The target was a DUF1871 domain-containing protein from Lottiidibacillus patelloidae: MTIKWREERMRQLNEKILKIIHEWDPYRTEQFSNDAEAADVIQLVHSGLNIEKLSVEIKKVYDHSFEGDLPLSKCRNLAEKVHELFMNSSC

The starting binder was a nanobody (VHH): QVQLVESGGGLVQAGDSLRLACAASGIIFSEVTMGWFRQAPGKEREYIARITKRKGLAYYADSVKGRYTISRDNAKNTAYLQMNSLKPEDTANYYCAALLIRRDDDDVSTTDYWGQGTQVTVSS

The site comprised the target's Pro26–Ser33 loop, helical residues Ala36, Glu37 and His64–Phe66, and the stretch from Glu67 to Lys74. The binder met it with CDR2, CDR3 and several framework residues. All structures and binding effects were computed, not measured. Numbering is sequential along each chain, and residues below are the binder's unless assigned to the target. Each variant was compared with the parent, the best design up to that point.

## Variant 1

The edit p.Thr110Ser changed a CDR3 threonine that hydrogen-bonded to the backbone of target Tyr27. Recognition was predicted to improve, and this variant became the parent. Ser110 kept that bond and added packing and a backbone-to-backbone bond with the same residue. Val108 gained target Leu70, while Asp107 lost its salt bridge to target Lys74. Removing the methyl group probably allowed a closer approach.

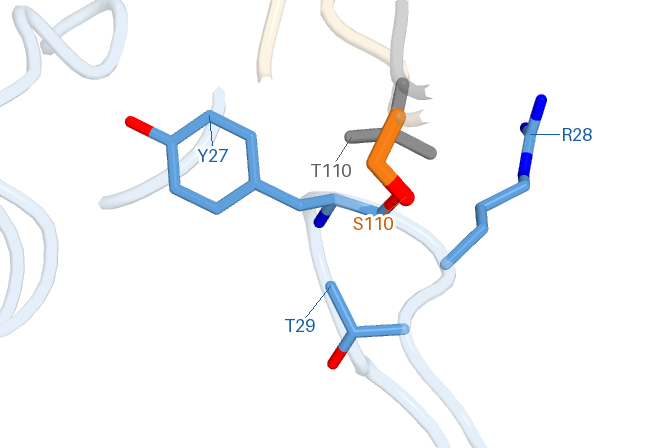
The p.Thr110Ser edit beside target Tyr27, Arg28 and Thr29, with the old side chain gray, the new one orange and target residues blue. Dashes in these pictures mark polar contacts in a single prediction; only those that persist from model to model count as bonds in the text.

## Variant 2

In p.Ser110Asp, a carboxylate replaced the hydroxyl beside target Tyr27. The computed effect on binding was strongly unfavorable. Asp110 held no stable contact and the binder shifted, perhaps because a carboxylate cannot donate a hydrogen bond to a backbone carbonyl.

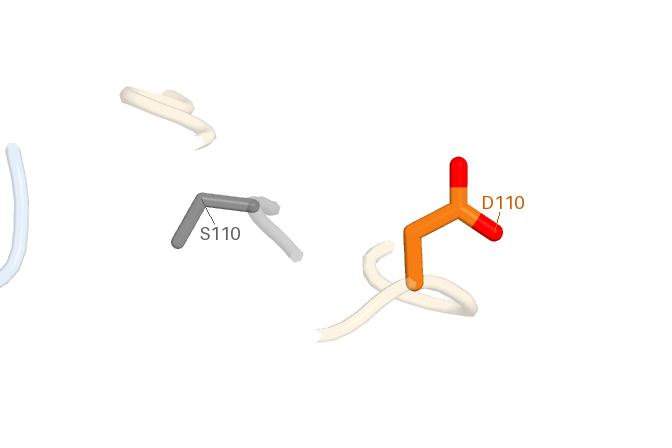
The p.Ser110Asp edit, with the old binder laid onto the new pose.

## Variant 3

With p.Ser110Pro, a ring replaced the serine bonded to target Tyr27. The modelled complex appeared far less stable than the parent's. Pro110 rested against target Tyr27 and Arg28 without hydrogen bonding, probably because proline lacks both a hydroxyl and a backbone NH.

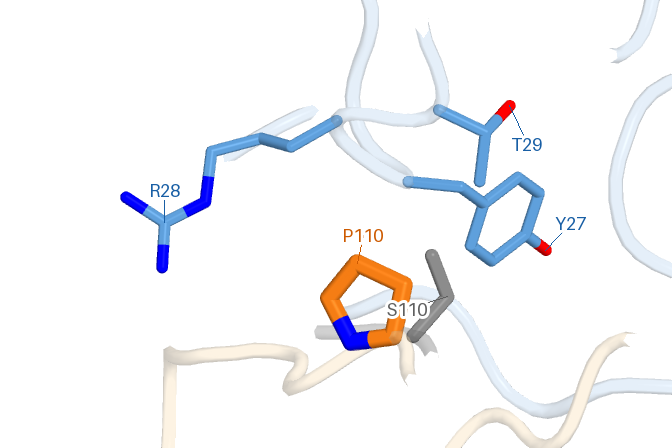
The p.Ser110Pro edit with target Tyr27, Arg28 and Thr29.

## Variant 4

Arg50 in CDR2, the subject of p.Arg50Ile, touched target Phe32, bonded to the target's Ser33 backbone and formed a salt bridge with its Glu37. This variant was predicted to perform much worse than the parent. No reliable binding pose emerged, plausibly because isoleucine has neither the reach nor the charge for those polar interactions.

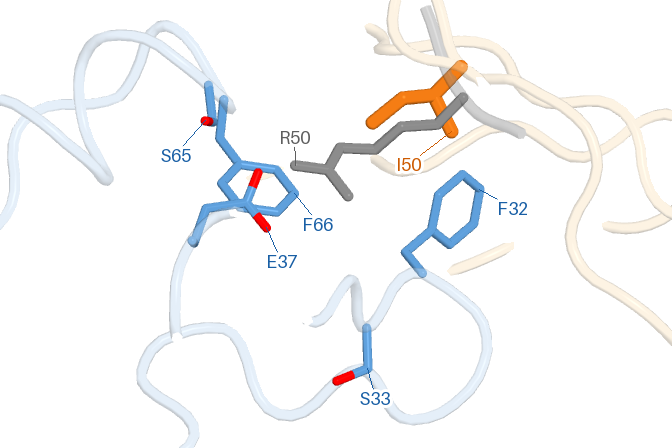
The p.Arg50Ile edit with target Phe32, Ser33, Glu37 and Phe66.

## Variant 5

The edit p.Ile101Phe enlarged a CDR3 side chain that lay against target Tyr27 and Phe66. The prediction was a much worse binder. Phe101 also reached target Phe32, but the pose moved, Phe37 left target Gln31, and Arg50 lost its bond to target Ser33. The ring was probably too bulky.

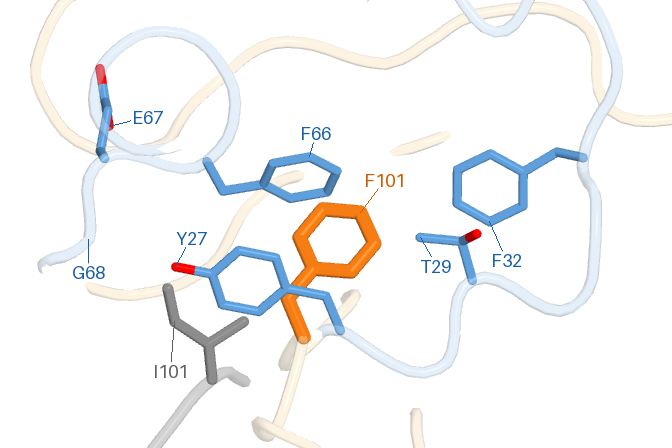
The p.Ile101Phe edit with target Tyr27, Phe32 and Phe66.

## Variant 6

Before p.Lys55Arg, the CDR2 lysine touched target Glu67 and bonded to it through its own backbone. Predicted affinity was neither gained nor lost, and the parent was retained. Arg55 added a salt bridge to target Glu67 and hydrogen bonds to target His64. Such bonds may only repay the cost of displacing water.

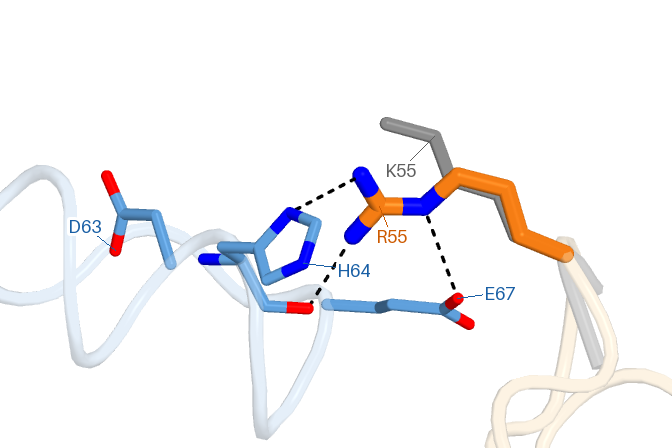
The p.Lys55Arg edit with target Asp63, His64 and Glu67.

## Variant 7

The edit p.Leu57Glu charged a CDR2 position resting on target His64. Recognition was expected to continue essentially unaltered, so the edit was not kept. Glu57 preserved the contact, and Tyr59 gained a hydrogen bond to target Ser65. This position apparently did not require a hydrophobic side chain.

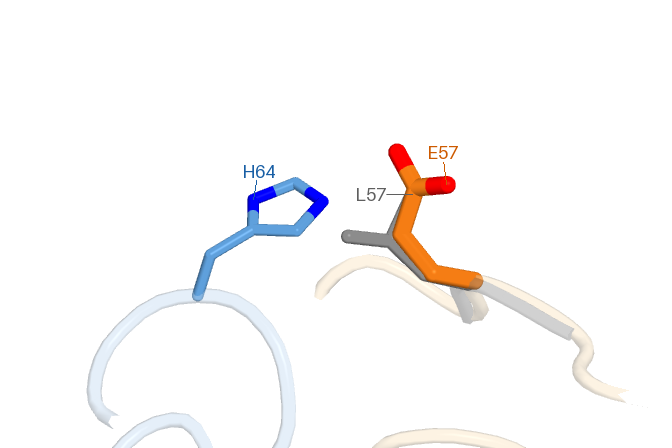
The p.Leu57Glu edit with target His64.

## Variant 8

In p.Ser110Lys, a long cation replaced the serine anchored on target Tyr27. The computed verdict was strongly unfavorable. Lys110 bonded to the backbone of target Arg28 instead, while Leu99 lost target Thr29 and Val108 lost target Leu70. Its length likely unseated this part of CDR3.

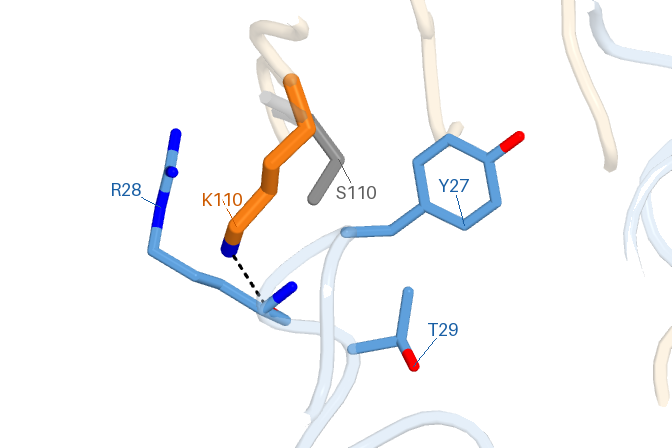
The p.Ser110Lys edit with target Tyr27, Arg28 and Thr29.

## Variant 9

The edit p.Ser110Asn offered a neutral amide in place of the hydroxyl at target Tyr27. The modelled complex appeared far less stable. Asn110 only grazed target Tyr27, Arg28 and Thr29, suggesting that a hydrogen-bond donor also had to be small to fit here.

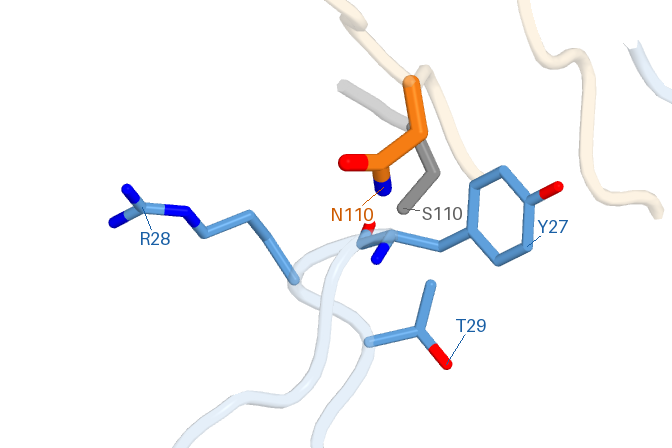
The p.Ser110Asn edit with target Tyr27, Arg28 and Thr29.

## Variant 10

Met34 in CDR1, shortened by p.Met34Ser, made only marginal contact with target Phe32. The variant's predicted performance fell far below the parent's. Ser34 was equally marginal, so the contacts did not explain the drop. This position usually faces the nanobody core, where losing hydrophobic bulk could weaken loop support.

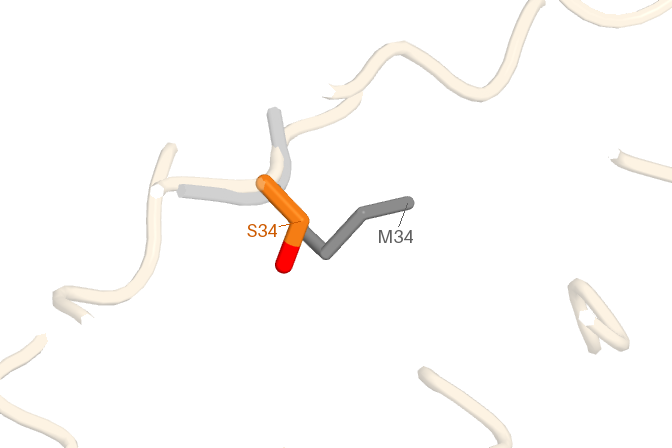
A close-up of the p.Met34Ser edit.

## Variant 11

The edit p.Thr52Leu replaced a CDR2 threonine that touched target Ser65 and Glu67 and hydrogen-bonded to the latter. A worse binder was predicted. Leu52 kept the packing but not the bond, and Lys55 no longer lay against target Glu67. That glutamate probably preferred a compact polar partner.

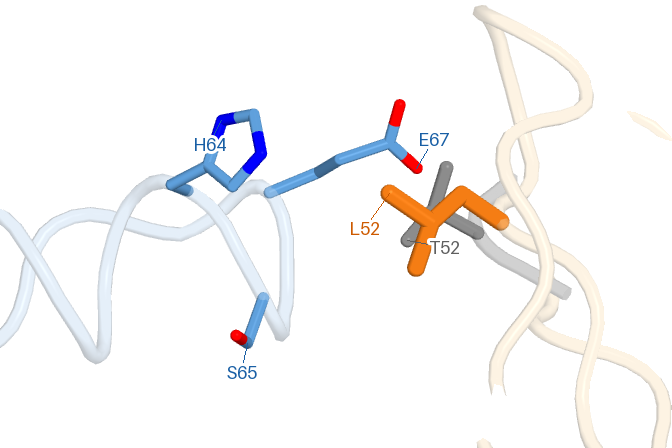
The p.Thr52Leu edit with target His64, Ser65 and Glu67.

## Variant 12

Leu99 in CDR3, changed by p.Leu99Pro, sat against target Thr29, Phe32 and Phe66. Much of the predicted affinity was lost, and the binder could not be placed with confidence. Proline likely both removed hydrophobic packing and distorted the loop.

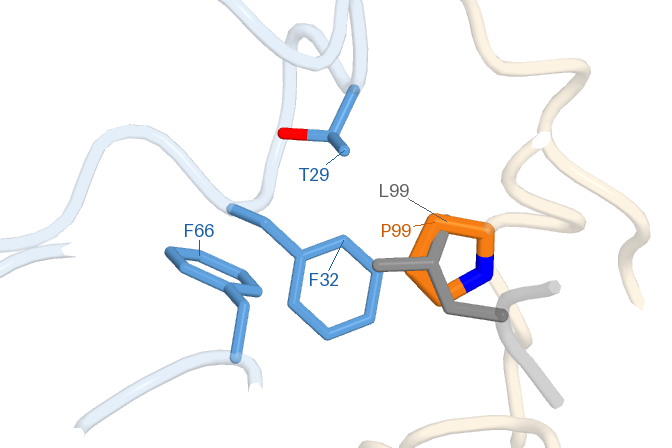
The p.Leu99Pro edit with target Thr29, Phe32 and Phe66.

## Variant 13

The edit p.Ser109Arg lengthened a CDR3 residue that just brushed target Tyr27. Recognition was predicted to deteriorate. Arg109 made no firmer contact, and neighboring Ser110 lost its backbone-to-backbone bond with target Tyr27, suggesting a disturbed local conformation.

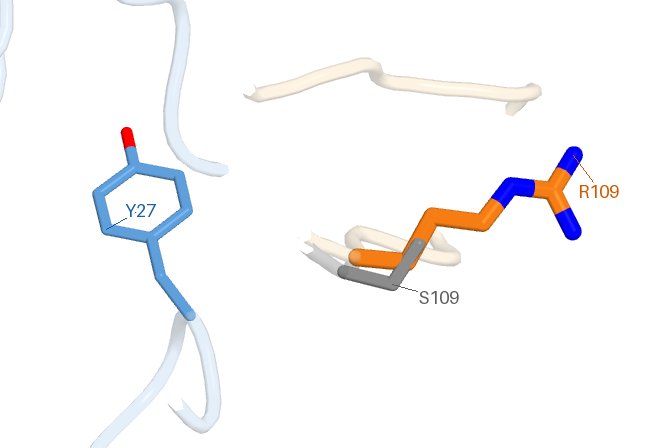
The p.Ser109Arg edit with target Tyr27.

## Variant 14

With p.Ser110Glu, a long acid replaced the serine bonded to target Tyr27. The computed effect was strongly unfavorable. Glu110 formed a salt bridge with target Arg28 but abandoned target Tyr27, while Leu99 lost target Thr29 and Tyr59 lost target Ala36. The charge pair apparently could not replace the close backbone fit.

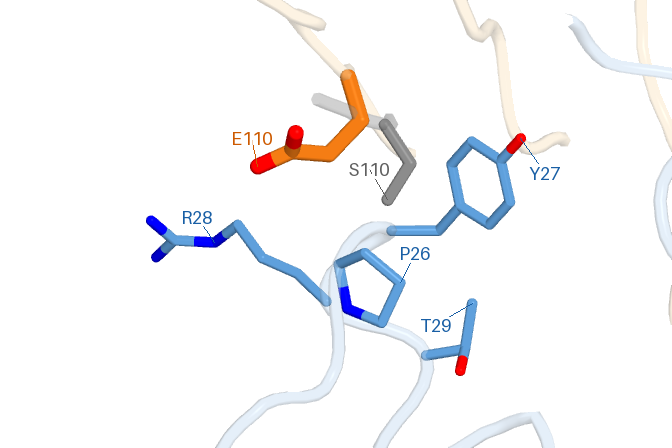
The p.Ser110Glu edit with target Tyr27, Arg28 and Thr29.

## Variant 15

The edit p.Asp112Glu extended a CDR3 acid that scarcely reached target Gln31 and Phe32. The modelled complex appeared more stable, making this the new parent. Glu112 lay against target Glu30, Gln31 and Phe32 and hydrogen-bonded to their backbone. The extra methylene probably brought the carboxylate within reach of backbone NH groups, outweighing the nearby like charge of target Glu30.

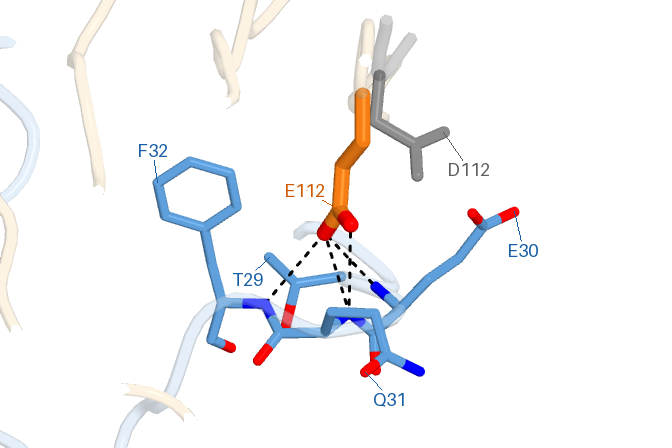
The p.Asp112Glu edit with target Glu30, Gln31 and Phe32.

## Variant 16

In p.Ile101Leu, an isomer replaced the isoleucine touching target Tyr27 and Phe66. Predicted performance was on par with the parent, which was retained. Leu101 kept the same partners; Asp107 gained a salt bridge to target Arg28, and Val108 lost target Leu70. Given the phenylalanine result, size seemed to matter more than branching.

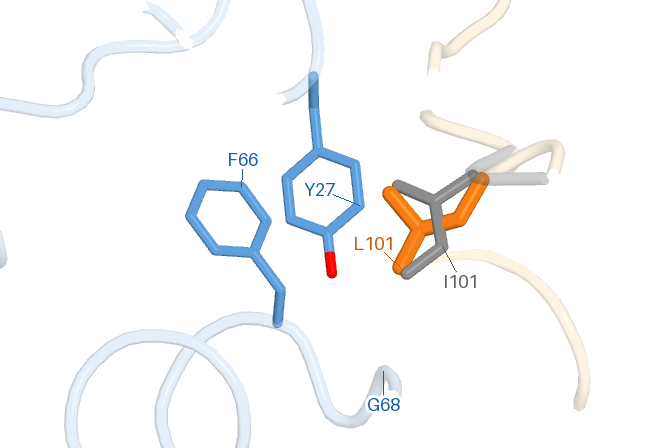
The p.Ile101Leu edit with target Tyr27, Phe66 and Gly68.

## Variant 17

The edit p.Met34Ile altered the CDR1 methionine at the fringe of target Phe32. No real change in binding was predicted, and the edit was not kept. Ile34 remained peripheral but, unlike serine, preserved hydrophobic bulk, consistent with a structural role.

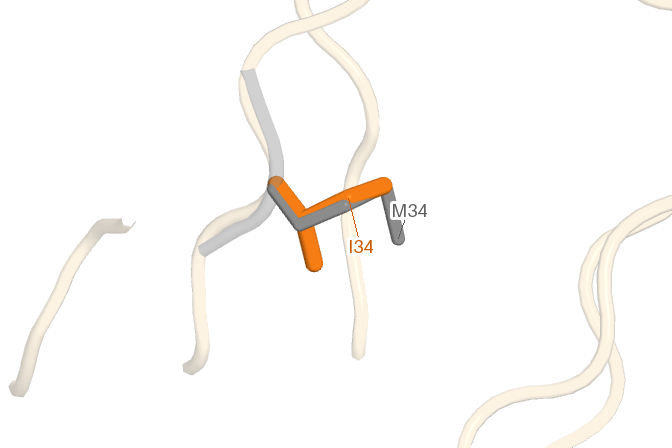
A close-up of the p.Met34Ile edit.

## Variant 18

With p.Thr52Ser, a methyl group was removed from the threonine that touched target Ser65 and bonded to target Glu67. Predicted affinity rose, and this variant became the parent. Ser52 released target Ser65 but kept the hydrogen bond. Thr33 now met target Phe32, Arg50 met target Phe66, and Asp106 bonded to target Ser73. A smaller hydroxyl residue probably let the binder settle closer.

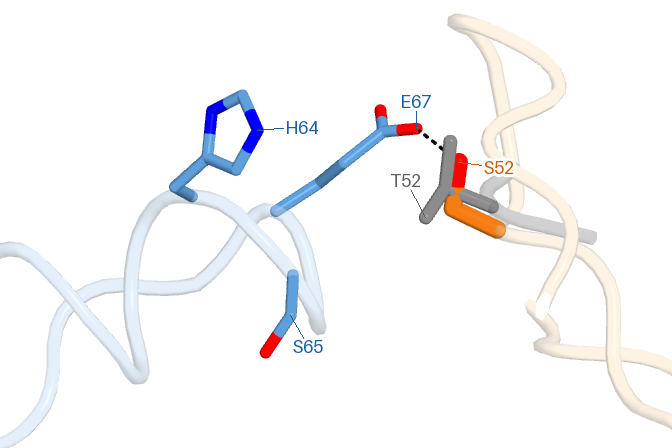
The p.Thr52Ser edit with target His64, Ser65 and Glu67.

## Variant 19

The edit p.Ala97Pro replaced an alanine at the base of CDR3 that touched target Phe32. Recognition was expected to deteriorate, so the parent stood. Pro97 still touched target Phe32, but Thr33 no longer did, perhaps because proline strained the supporting strand.

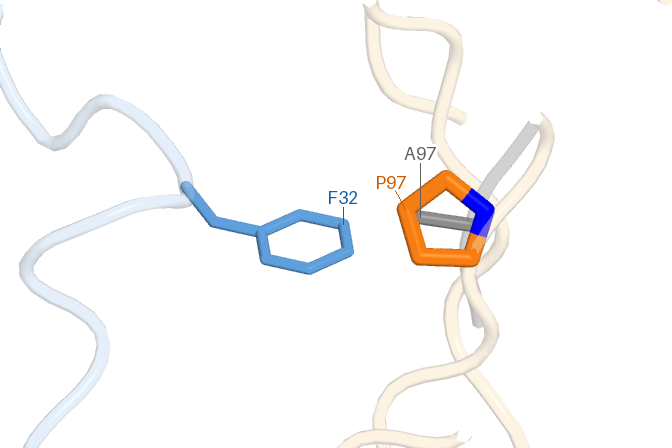
The p.Ala97Pro edit with target Phe32.

## Final design

The best design carried p.Thr52Ser + p.Thr110Ser + p.Asp112Glu. It was predicted to bind far better than the starting nanobody, with a confidently modelled interface.

Final sequence: QVQLVESGGGLVQAGDSLRLACAASGIIFSEVTMGWFRQAPGKEREYIARISKRKGLAYYADSVKGRYTISRDNAKNTAYLQMNSLKPEDTANYYCAALLIRRDDDDVSSTEYWGQGTQVTVSS

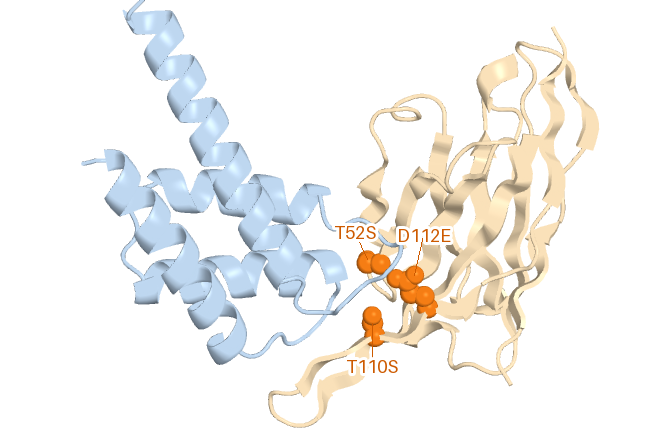
The final complex, with the target pale blue, the binder pale orange and the side chains that differ from the start as orange spheres.

## What the predictions favored

The predictions favored a hydrophobic center on target Tyr27, Phe32 and Phe66, supplied by leucine at binder position 99 and isoleucine or leucine at 101, with Phe37, Ala97 and Val108 alongside. Around it, they favored precisely sized polar residues: arginine at 50 for target Glu37, serine at 52 for target Glu67, serine at 110 for the target's Tyr27 backbone, and glutamate at 112 for its Glu30–Gln31 backbone. Position 34 appeared to need hydrophobic bulk, whereas 55 and 57 tolerated the substitutions tried.

The predictions disfavored proline at 97, 99 or 110, phenylalanine at 101, arginine at 109, aliphatic replacements at 50 or 52, and anything larger than serine at 110. Small adjustments in side-chain size near the target's loops served better than new salt bridges.